Scientist: The binder covers a patch of strands and loops on our target, a PH domain-containing protein from Bacillota.

The target sequence is MTVNQAILAVQGKPVGMLNRFSSGYAESLLLPGETVLAAAEANIRTGRGHYPGIVVITDQRILAVCGLPGIRRSIILQRNELEQCAETSTLLQYRASFLTRTATFSMSVSPDVGEAFSAYIAQINGEEFEDIQLDTGNSILNPKLLRNLKRNKLRREREKARTTARDV

The starting design, an 84-residue minibinder, is MTIIRKRPYNRGGRRYYLEHELTFTPFEEDGEAFYSVKVRVSAYDADEPDGDPVESEESEYIFPASAFASEEDFQDLFVEFLRR

This is the structural model for those sequences.
Amino acid sequence: MTVNQAILAVQGKPVGMLNRFSSGYAESLLLPGETVLAAAEANIRTGRGHYPGIVVITDQRILAVCGLPGIRRSIILQRNELEQCAETSTLLQYRASFLTRTATFSMSVSPDVGEAFSAYIAQINGEEFEDIQLDTGNSILNPKLLRNLKRNKLRREREKARTTARDV
Amino acid sequence: MTIIRKRPYNRGGRRYYLEHELTFTPFEEDGEAFYSVKVRVSAYDADEPDGDPVESEESEYIFPASAFASEEDFQDLFVEFLRR
């Protein structure tokens, strides 16, 4: 599945003109054999600024991509190195934040897009998370998300155990 | 300042109108040109259209001016992005 196909599947509409270069750039960053699971146009935060871009979830990584003429920005997080994943939803926005030892970003999308996208966020390994101040200086994890991440970690461990037993 | 007209928005079985208020500001830093756009989005209860918004959020986007053919082109592309 291409990044553009994933965007269409999640959003119900194709990538817009502002992000046309971002989707092509995101596609170029994929590794051989890497499987795109979900993608969406998003407002991406690093530090105090926001820019439109694309977030991609694959079987290996989480990518935040902004591609415009003269701009190639990406933040690439390994899923197995994720230390914190927080999400919130309001009437106006769904937000998710991602943190590893080396990199962080947050994203926001419309709530309808966020519902579709959050299923893939919930599949991310639910390793134990600590409260961490993000670039905004105001990072308090949603208690529901923390419970879901811990539950997802346990589910992944049980699934790995079943797969290993079956292979033996 | 540009105001994008309220549009219908249905969420959780309730009807809302959304209004986007855009402020476009070109600026220069260290000899490089940029466009700033500040966006306030507000939700109004459709049953109380003259009331206070039930929720508002603000954000700012900053782009290098060199990424666009003109300020008008940037503004048109950004408005299209918001209307999606």

What is that surface like?

Colleague: It mixes exposed hydrophobic side chains, including Leu18, Leu68, Ile71, Leu91 and Leu92, with polar ones such as Asn43 and His50 and charged ones such as Glu41 and Asp112. The binder meets it with a sheet, a helix and loops. All the structures and outcomes we discuss are computed, not measured.

Scientist: The first round makes P64A and F68V in the binder. How does that fare?

Colleague: The pair is computed to be unfavorable. Pro64 rests against the target's Ile71, which alanine hardly reaches. Phe68 lies against the target's Leu18 and Leu68, and valine holds neither. Both replacements are smaller, so lost hydrophobic contact is the likely cost.

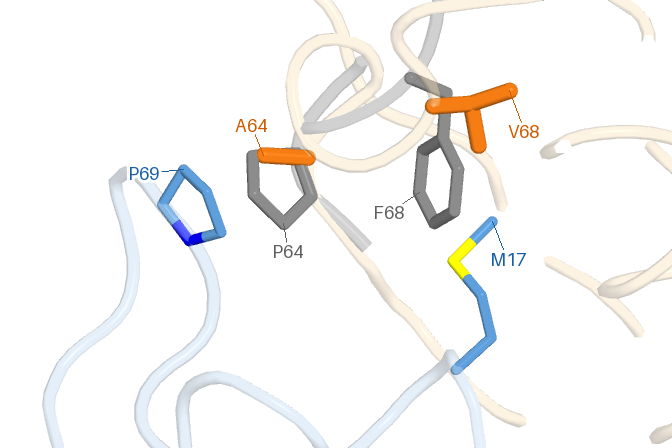
F68V and P64A near the target's Met17 and Pro69, with the old binder laid onto the new pose; old side chains are gray, new ones orange and target residues blue. Here and below, any dashes link polar atoms that lie close in one sampled model; only those that persist from model to model count as bonds in the text.

Scientist: What about H20Y?

Colleague: It is computed to be about neutral. Neither histidine nor tyrosine at this second-strand position makes lasting contact with the target, and the starting sequence remains the working design.

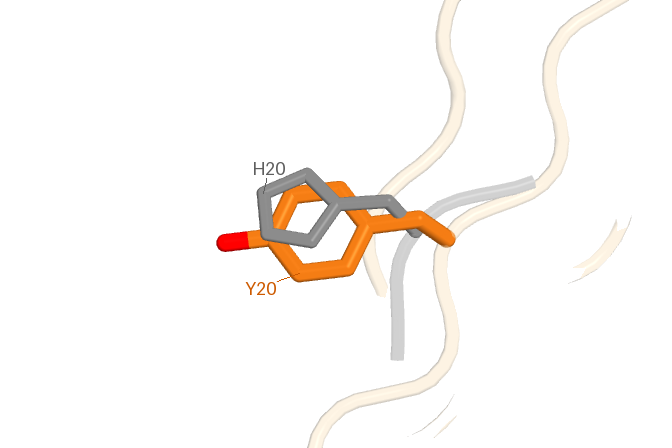
H20Y, with no target residue close enough to draw.

Scientist: And Y16M, E55T and L77M together?

Colleague: That set is computed to be unfavorable. Met16 still touches the target's Leu91, and position 77 trades the target's Met17 for Leu18. The clearest loss is on the binder's fourth strand: Glu55 hydrogen-bonds to the target's Thr90 and Leu91 backbone, while the shorter threonine keeps only the packing. That may explain the result, though the mutations aren't separated.

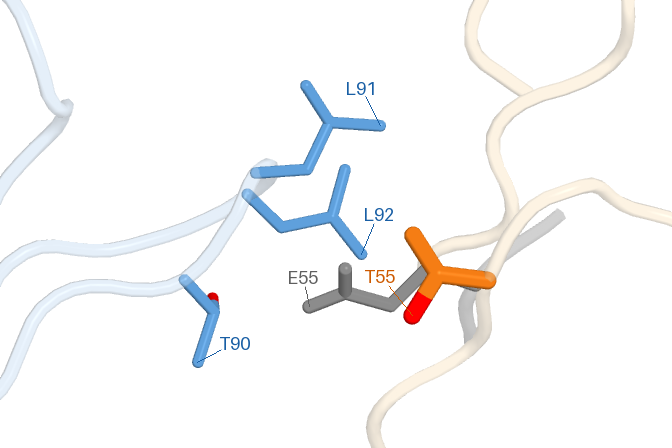
E55T beside the target's Thr90, Leu91 and Leu92.

Scientist: What happens with Y16L, A67Y and R84Y?

Colleague: They are computed to be strongly unfavorable. The binder's terminal Arg84 forms a salt bridge with the target's Glu41 and a hydrogen bond to its Pro14 backbone, and uncharged tyrosine keeps neither. Position 67 moves from the target's Leu68 to Ile71, which the binder's Pro64 loses. Leu16 preserves the contact with the target's Leu91.

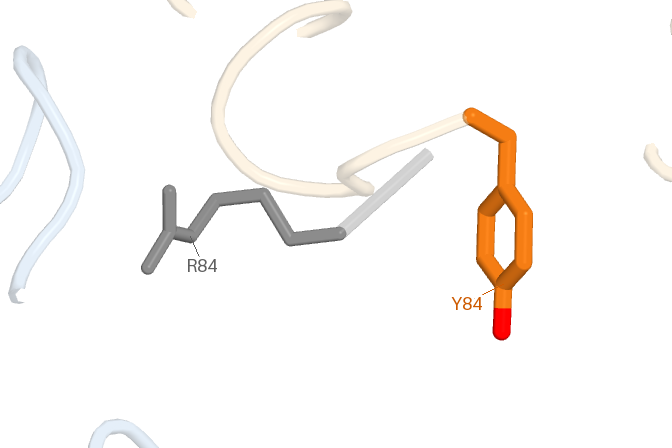
R84Y, with the old binder laid onto the new pose and no target residue close enough to draw.

Scientist: Next come S59T, Y61R and F78M.

Colleague: The combination is computed to be unfavorable, and the binder shifts. Tyr61 hydrogen-bonds to the target's Asn43 and lies against His50, Tyr51 and Pro52. Arginine keeps only Pro52 of these, reaching the target's Leu18 and Asn19 instead. Thr59 settles against the target's Asn43, and position 78 loses a faint contact. The helix gains contacts, but Ala67 and Phe68 lose theirs, so the ring at 61 may help hold the binder in place.

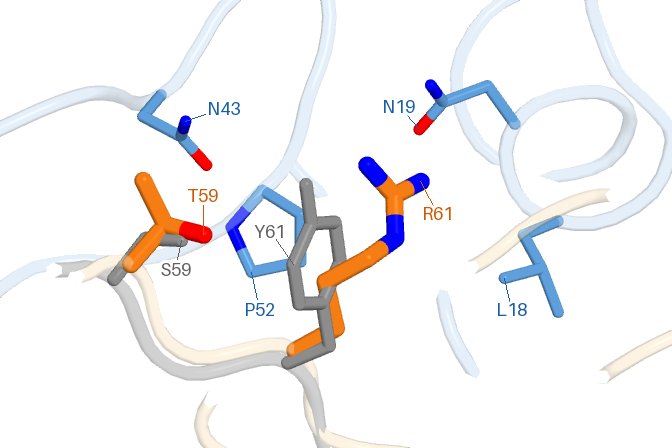
Y61R and S59T near the target's Leu18, Asn19, Asn43 and Pro52, with the old binder laid onto the new pose.

Scientist: How do Y17V and S59R do?

Colleague: These are computed to be favorable, and both enter the working design. Ser59 only grazes the target's Asn43 and His50. Arginine is long enough to lie along both and hydrogen-bond to Gln93 and Ser108, which suits this polar patch. Position 17 has no stable target contact either way, so Arg59 is the likelier contributor.

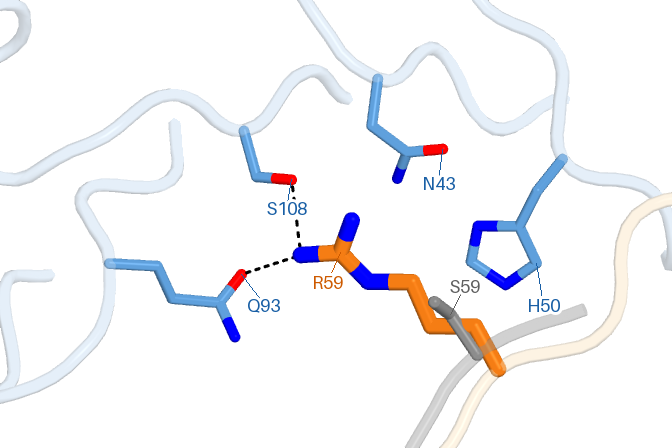
S59R among the target's Asn43, His50, Gln93 and Ser108.

Scientist: From there, what do R11F and E55N give?

Colleague: A result computed to be unfavorable. Phenylalanine keeps Arg11's contacts with the target's Leu91 and Pro111, but cannot form its salt bridges to Asp112 and Glu115. Asn55 stays against the target's Leu91 and Leu92, but loses the hydrogen bonds to their backbone and to Thr90. Packing alone seems a poor substitute for those polar links.

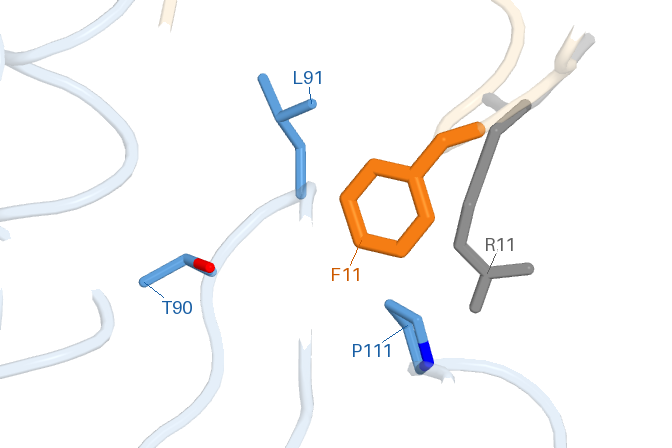
R11F near the target's Thr90, Leu91 and Pro111, with the old binder laid onto the new pose.

Scientist: Take R59M with A67K.

Colleague: That pairing is computed to be strongly unfavorable. Methionine lacks arginine's hydrogen-bond donors, so the bonds to the target's Gln93 and Ser108 go, and it merely brushes Asn43 and His50. Lys67 leaves the target's Leu68 for Ile71, as tyrosine did, and the neighboring Phe68 loses the target's Leu18. Either mutation could contribute.

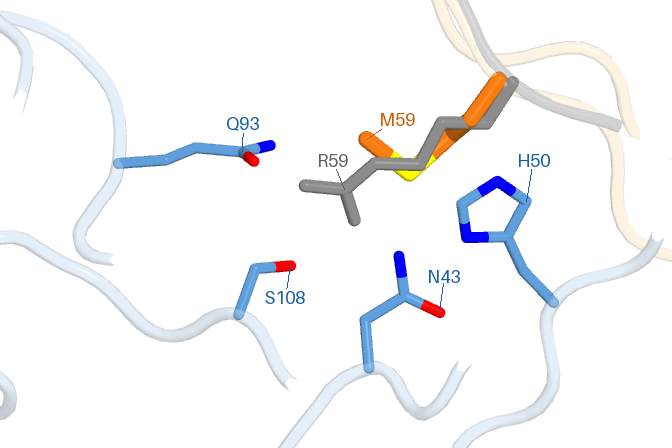
R59M beside the target's Asn43, His50, Gln93 and Ser108.

Scientist: And Y61T with R84Y?

Colleague: This round is also computed to be strongly unfavorable. Thr61 hydrogen-bonds to the target's backbone at His50 and Tyr51, but gives up Asn43 and Pro52. Tyr84 loses the target's Glu41 and the loop around Pro14, and only skims a different area near Leu92 and Pro111. The new contacts apparently don't make up for two lost anchors.

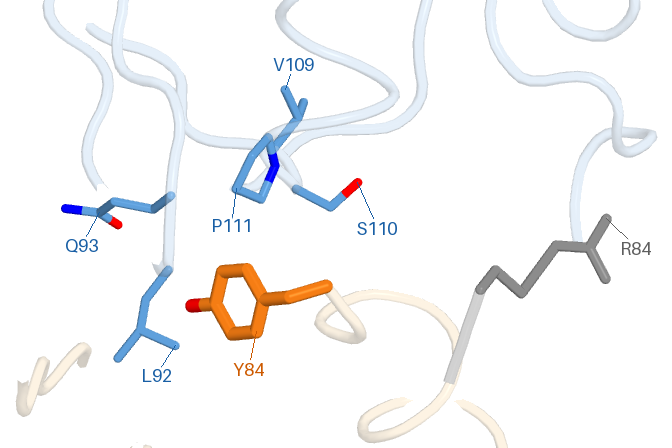
R84Y near the target's Leu92, Gln93, Val109, Ser110 and Pro111, with the old binder laid onto the new pose.

Scientist: What about E55R and E80Q?

Colleague: Together they are computed to be unfavorable. Arg55 lies against the target's Thr90, Leu91 and Leu92 without glutamate's hydrogen bonds. That fits the chemistry, since a carboxylate can accept bonds from backbone NH groups and arginine's side chain cannot. On the helix, Gln80 loses Glu80's bond to the target's Met17 backbone.

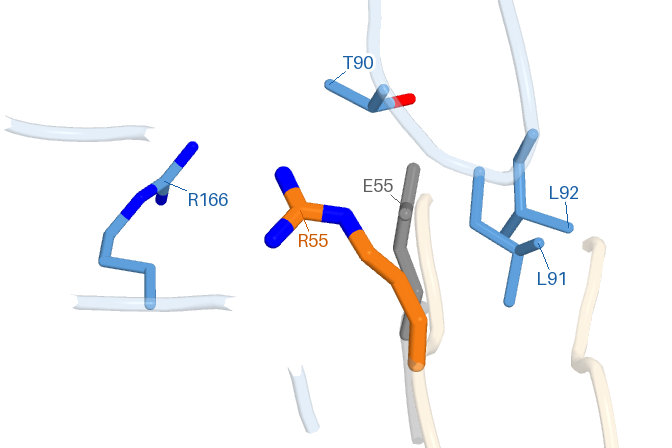
E55R with the target's Thr90, Leu91, Leu92 and Arg166.

Scientist: The next round changes just the binder's second strand, with L18A.

Colleague: It is computed to be favorable and joins the working design. Leucine and alanine both make only glancing contact with the target's Leu92, but the binder's Tyr9 now reaches that residue while Val41 loses it. The smaller side chain may let its neighbors settle differently, though the contacts don't clearly explain the gain.

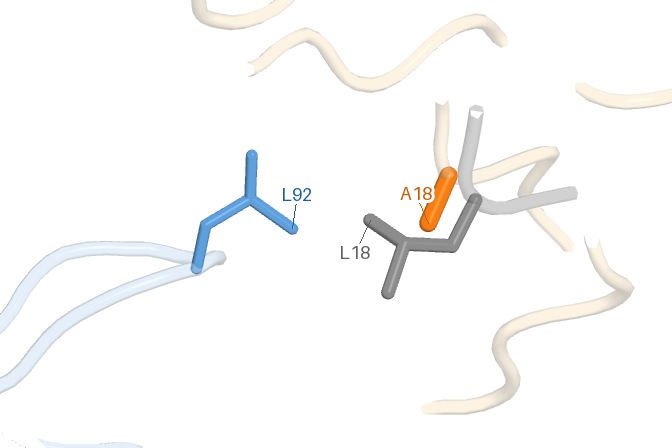
L18A near the target's Leu92.

Scientist: What does Y9Q do?

Colleague: On its own, it is computed to be unfavorable. Tyr9, on the first strand, covers the target's Leu91 and Leu92 and hydrogen-bonds to the Leu91 backbone. Glutamine keeps none of this, and although the binder's Tyr16 takes over the backbone bond, that is not enough. A ring with a hydroxyl seems well matched to exposed leucines beside an accessible backbone.

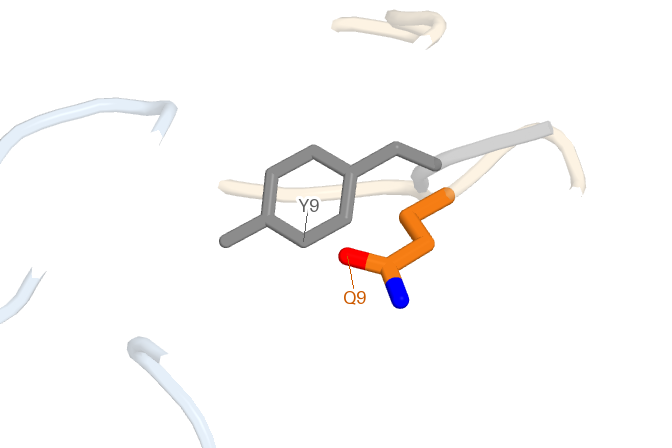
Y9Q, with the old binder laid onto the new pose and no target residue close enough to draw.

Scientist: How about A18G, E57D and P64F?

Colleague: The three are computed to be strongly unfavorable. Asp57 keeps the hydrogen bond to the target's Gln93 but loses the salt bridge with Arg95. Gly18 and Tyr9 both lose the target's Leu92, while Phe64 still meets its Ile71. These modest changes hardly explain so large a drop. Adding glycine to a strand and removing a proline might also loosen the binder's fold.

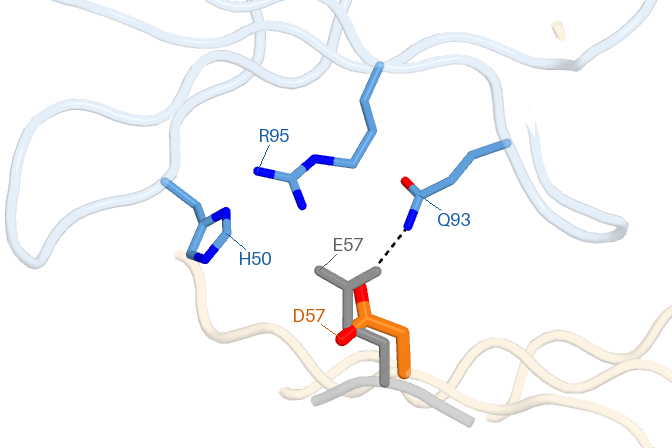
E57D near the target's His50, Gln93 and Arg95.

Scientist: And Y9G, S42E and E80F?

Colleague: That trio is computed to be unfavorable, with a shift in the binder's position. Glycine loses all of Tyr9's contacts, and position 42 stays marginal. Phe80 trades a bond to the target's Met17 backbone for contact with Leu18, Ala42 and Pro52, while the binder's Arg59 loses the target's Asn43 and Gln93. The new hydrophobic contact seems not to repay those losses.

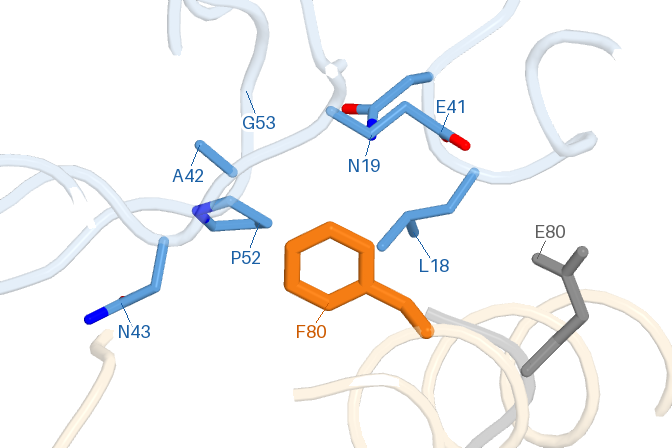
E80F near the target's Leu18, Asn19, Glu41, Ala42, Asn43, Pro52 and Gly53, with the old binder laid onto the new pose.

Scientist: What comes of E55P, R59L and R84K?

Colleague: They are computed to be strongly unfavorable, and the binder can't be placed reliably, so the new contacts are unknown. All three original residues hydrogen-bond to the target. Proline and leucine side chains cannot do that, proline tends to disrupt strands, and lysine keeps arginine's charge with fewer bonding options. No single mutation can be blamed.

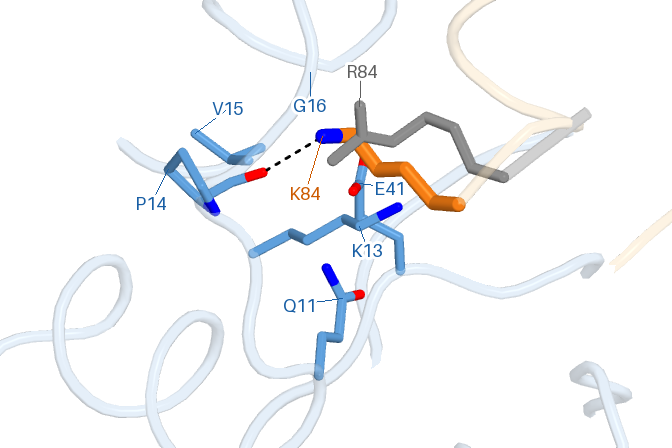
R84K with the target's Gln11, Lys13, Pro14, Val15, Gly16 and Glu41.

Scientist: Now S36A, S56T and E57I?

Colleague: This set is computed to be favorable, and all three go into the working design. Ile57 gives up glutamate's links to the target's Gln93 and Arg95 and instead nestles against Leu92 and Gln93. The binder's Val41 regains the target's Leu92, and Arg59 regains Ser108. Positions 36 and 56 have no lasting target contact. Better burial of Leu92 could help, as could the strand preference of isoleucine and threonine.

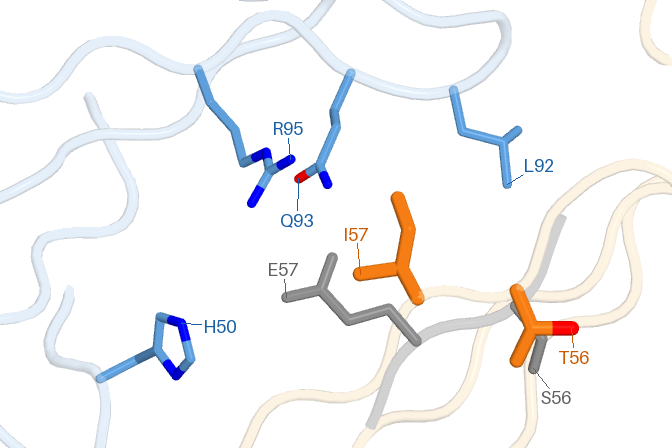
E57I and S56T near the target's His50, Leu92, Gln93 and Arg95.

Scientist: And A36S, I57E and R59S?

Colleague: Those reversions are computed to be strongly unfavorable. Ser36 stays clear of the target, and Glu57 recovers the salt bridge to the target's Arg95 while still touching Leu92 and Gln93. Ser59, however, keeps only the target's His50, losing Asn43 and both hydrogen bonds. That again points to Arg59, without isolating it.

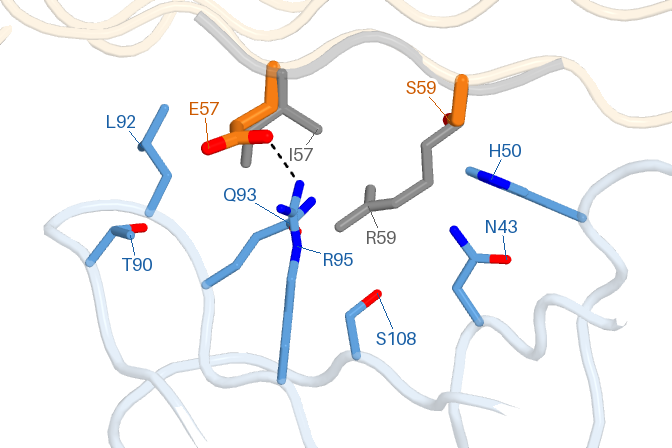
I57E and R59S among the target's Asn43, His50, Thr90, Leu92, Gln93, Arg95 and Ser108.

Scientist: Which design is best overall?

Colleague: The one carrying Y17V, L18A, S36A, S56T, E57I and S59R. It is computed to be far more favorable than the start, with a confidently predicted interface.

Its sequence is MTIIRKRPYNRGGRRYVAEHELTFTPFEEDGEAFYAVKVRVSAYDADEPDGDPVETIEREYIFPASAFASEEDFQDLFVEFLRR

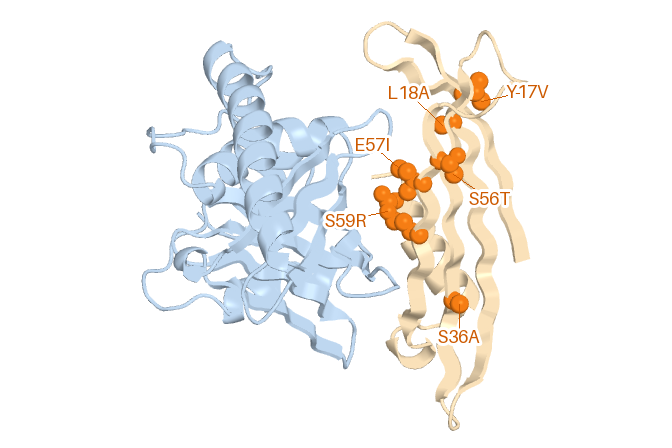
The final complex, with the target pale blue, the binder pale orange and side chains that differ from the start as orange spheres.

Scientist: So what does this target want from a binder?

Colleague: The predictions favor hydrophobic cover for its exposed leucines. Around the target's Leu91 and Leu92, that means the binder's Tyr9, supported by Tyr16, Val41 and Ile57, with a small alanine at 18. Across the target's Leu18, Pro52, Leu68 and Ile71, the best design keeps Phe63, Pro64, Phe68 and Phe81.

They also favor polar side chains long enough to reach their partners. The binder's Glu55 bonds to the target's Thr90 and the backbone just beyond it, Arg59 to Gln93 and Ser108, and Tyr61 to Asn43. Its Arg11 pairs with the target's Asp112 and Glu115, and Arg84 with Glu41.

What they suggest avoiding is loss of the ring at 9, 61 or 68, bulk at 67, and replacement of Glu55 or those three arginines, although most of that evidence comes from combined mutations. The salt bridge to the target's Arg95 appears dispensable when isoleucine at 57 covers Leu92 instead.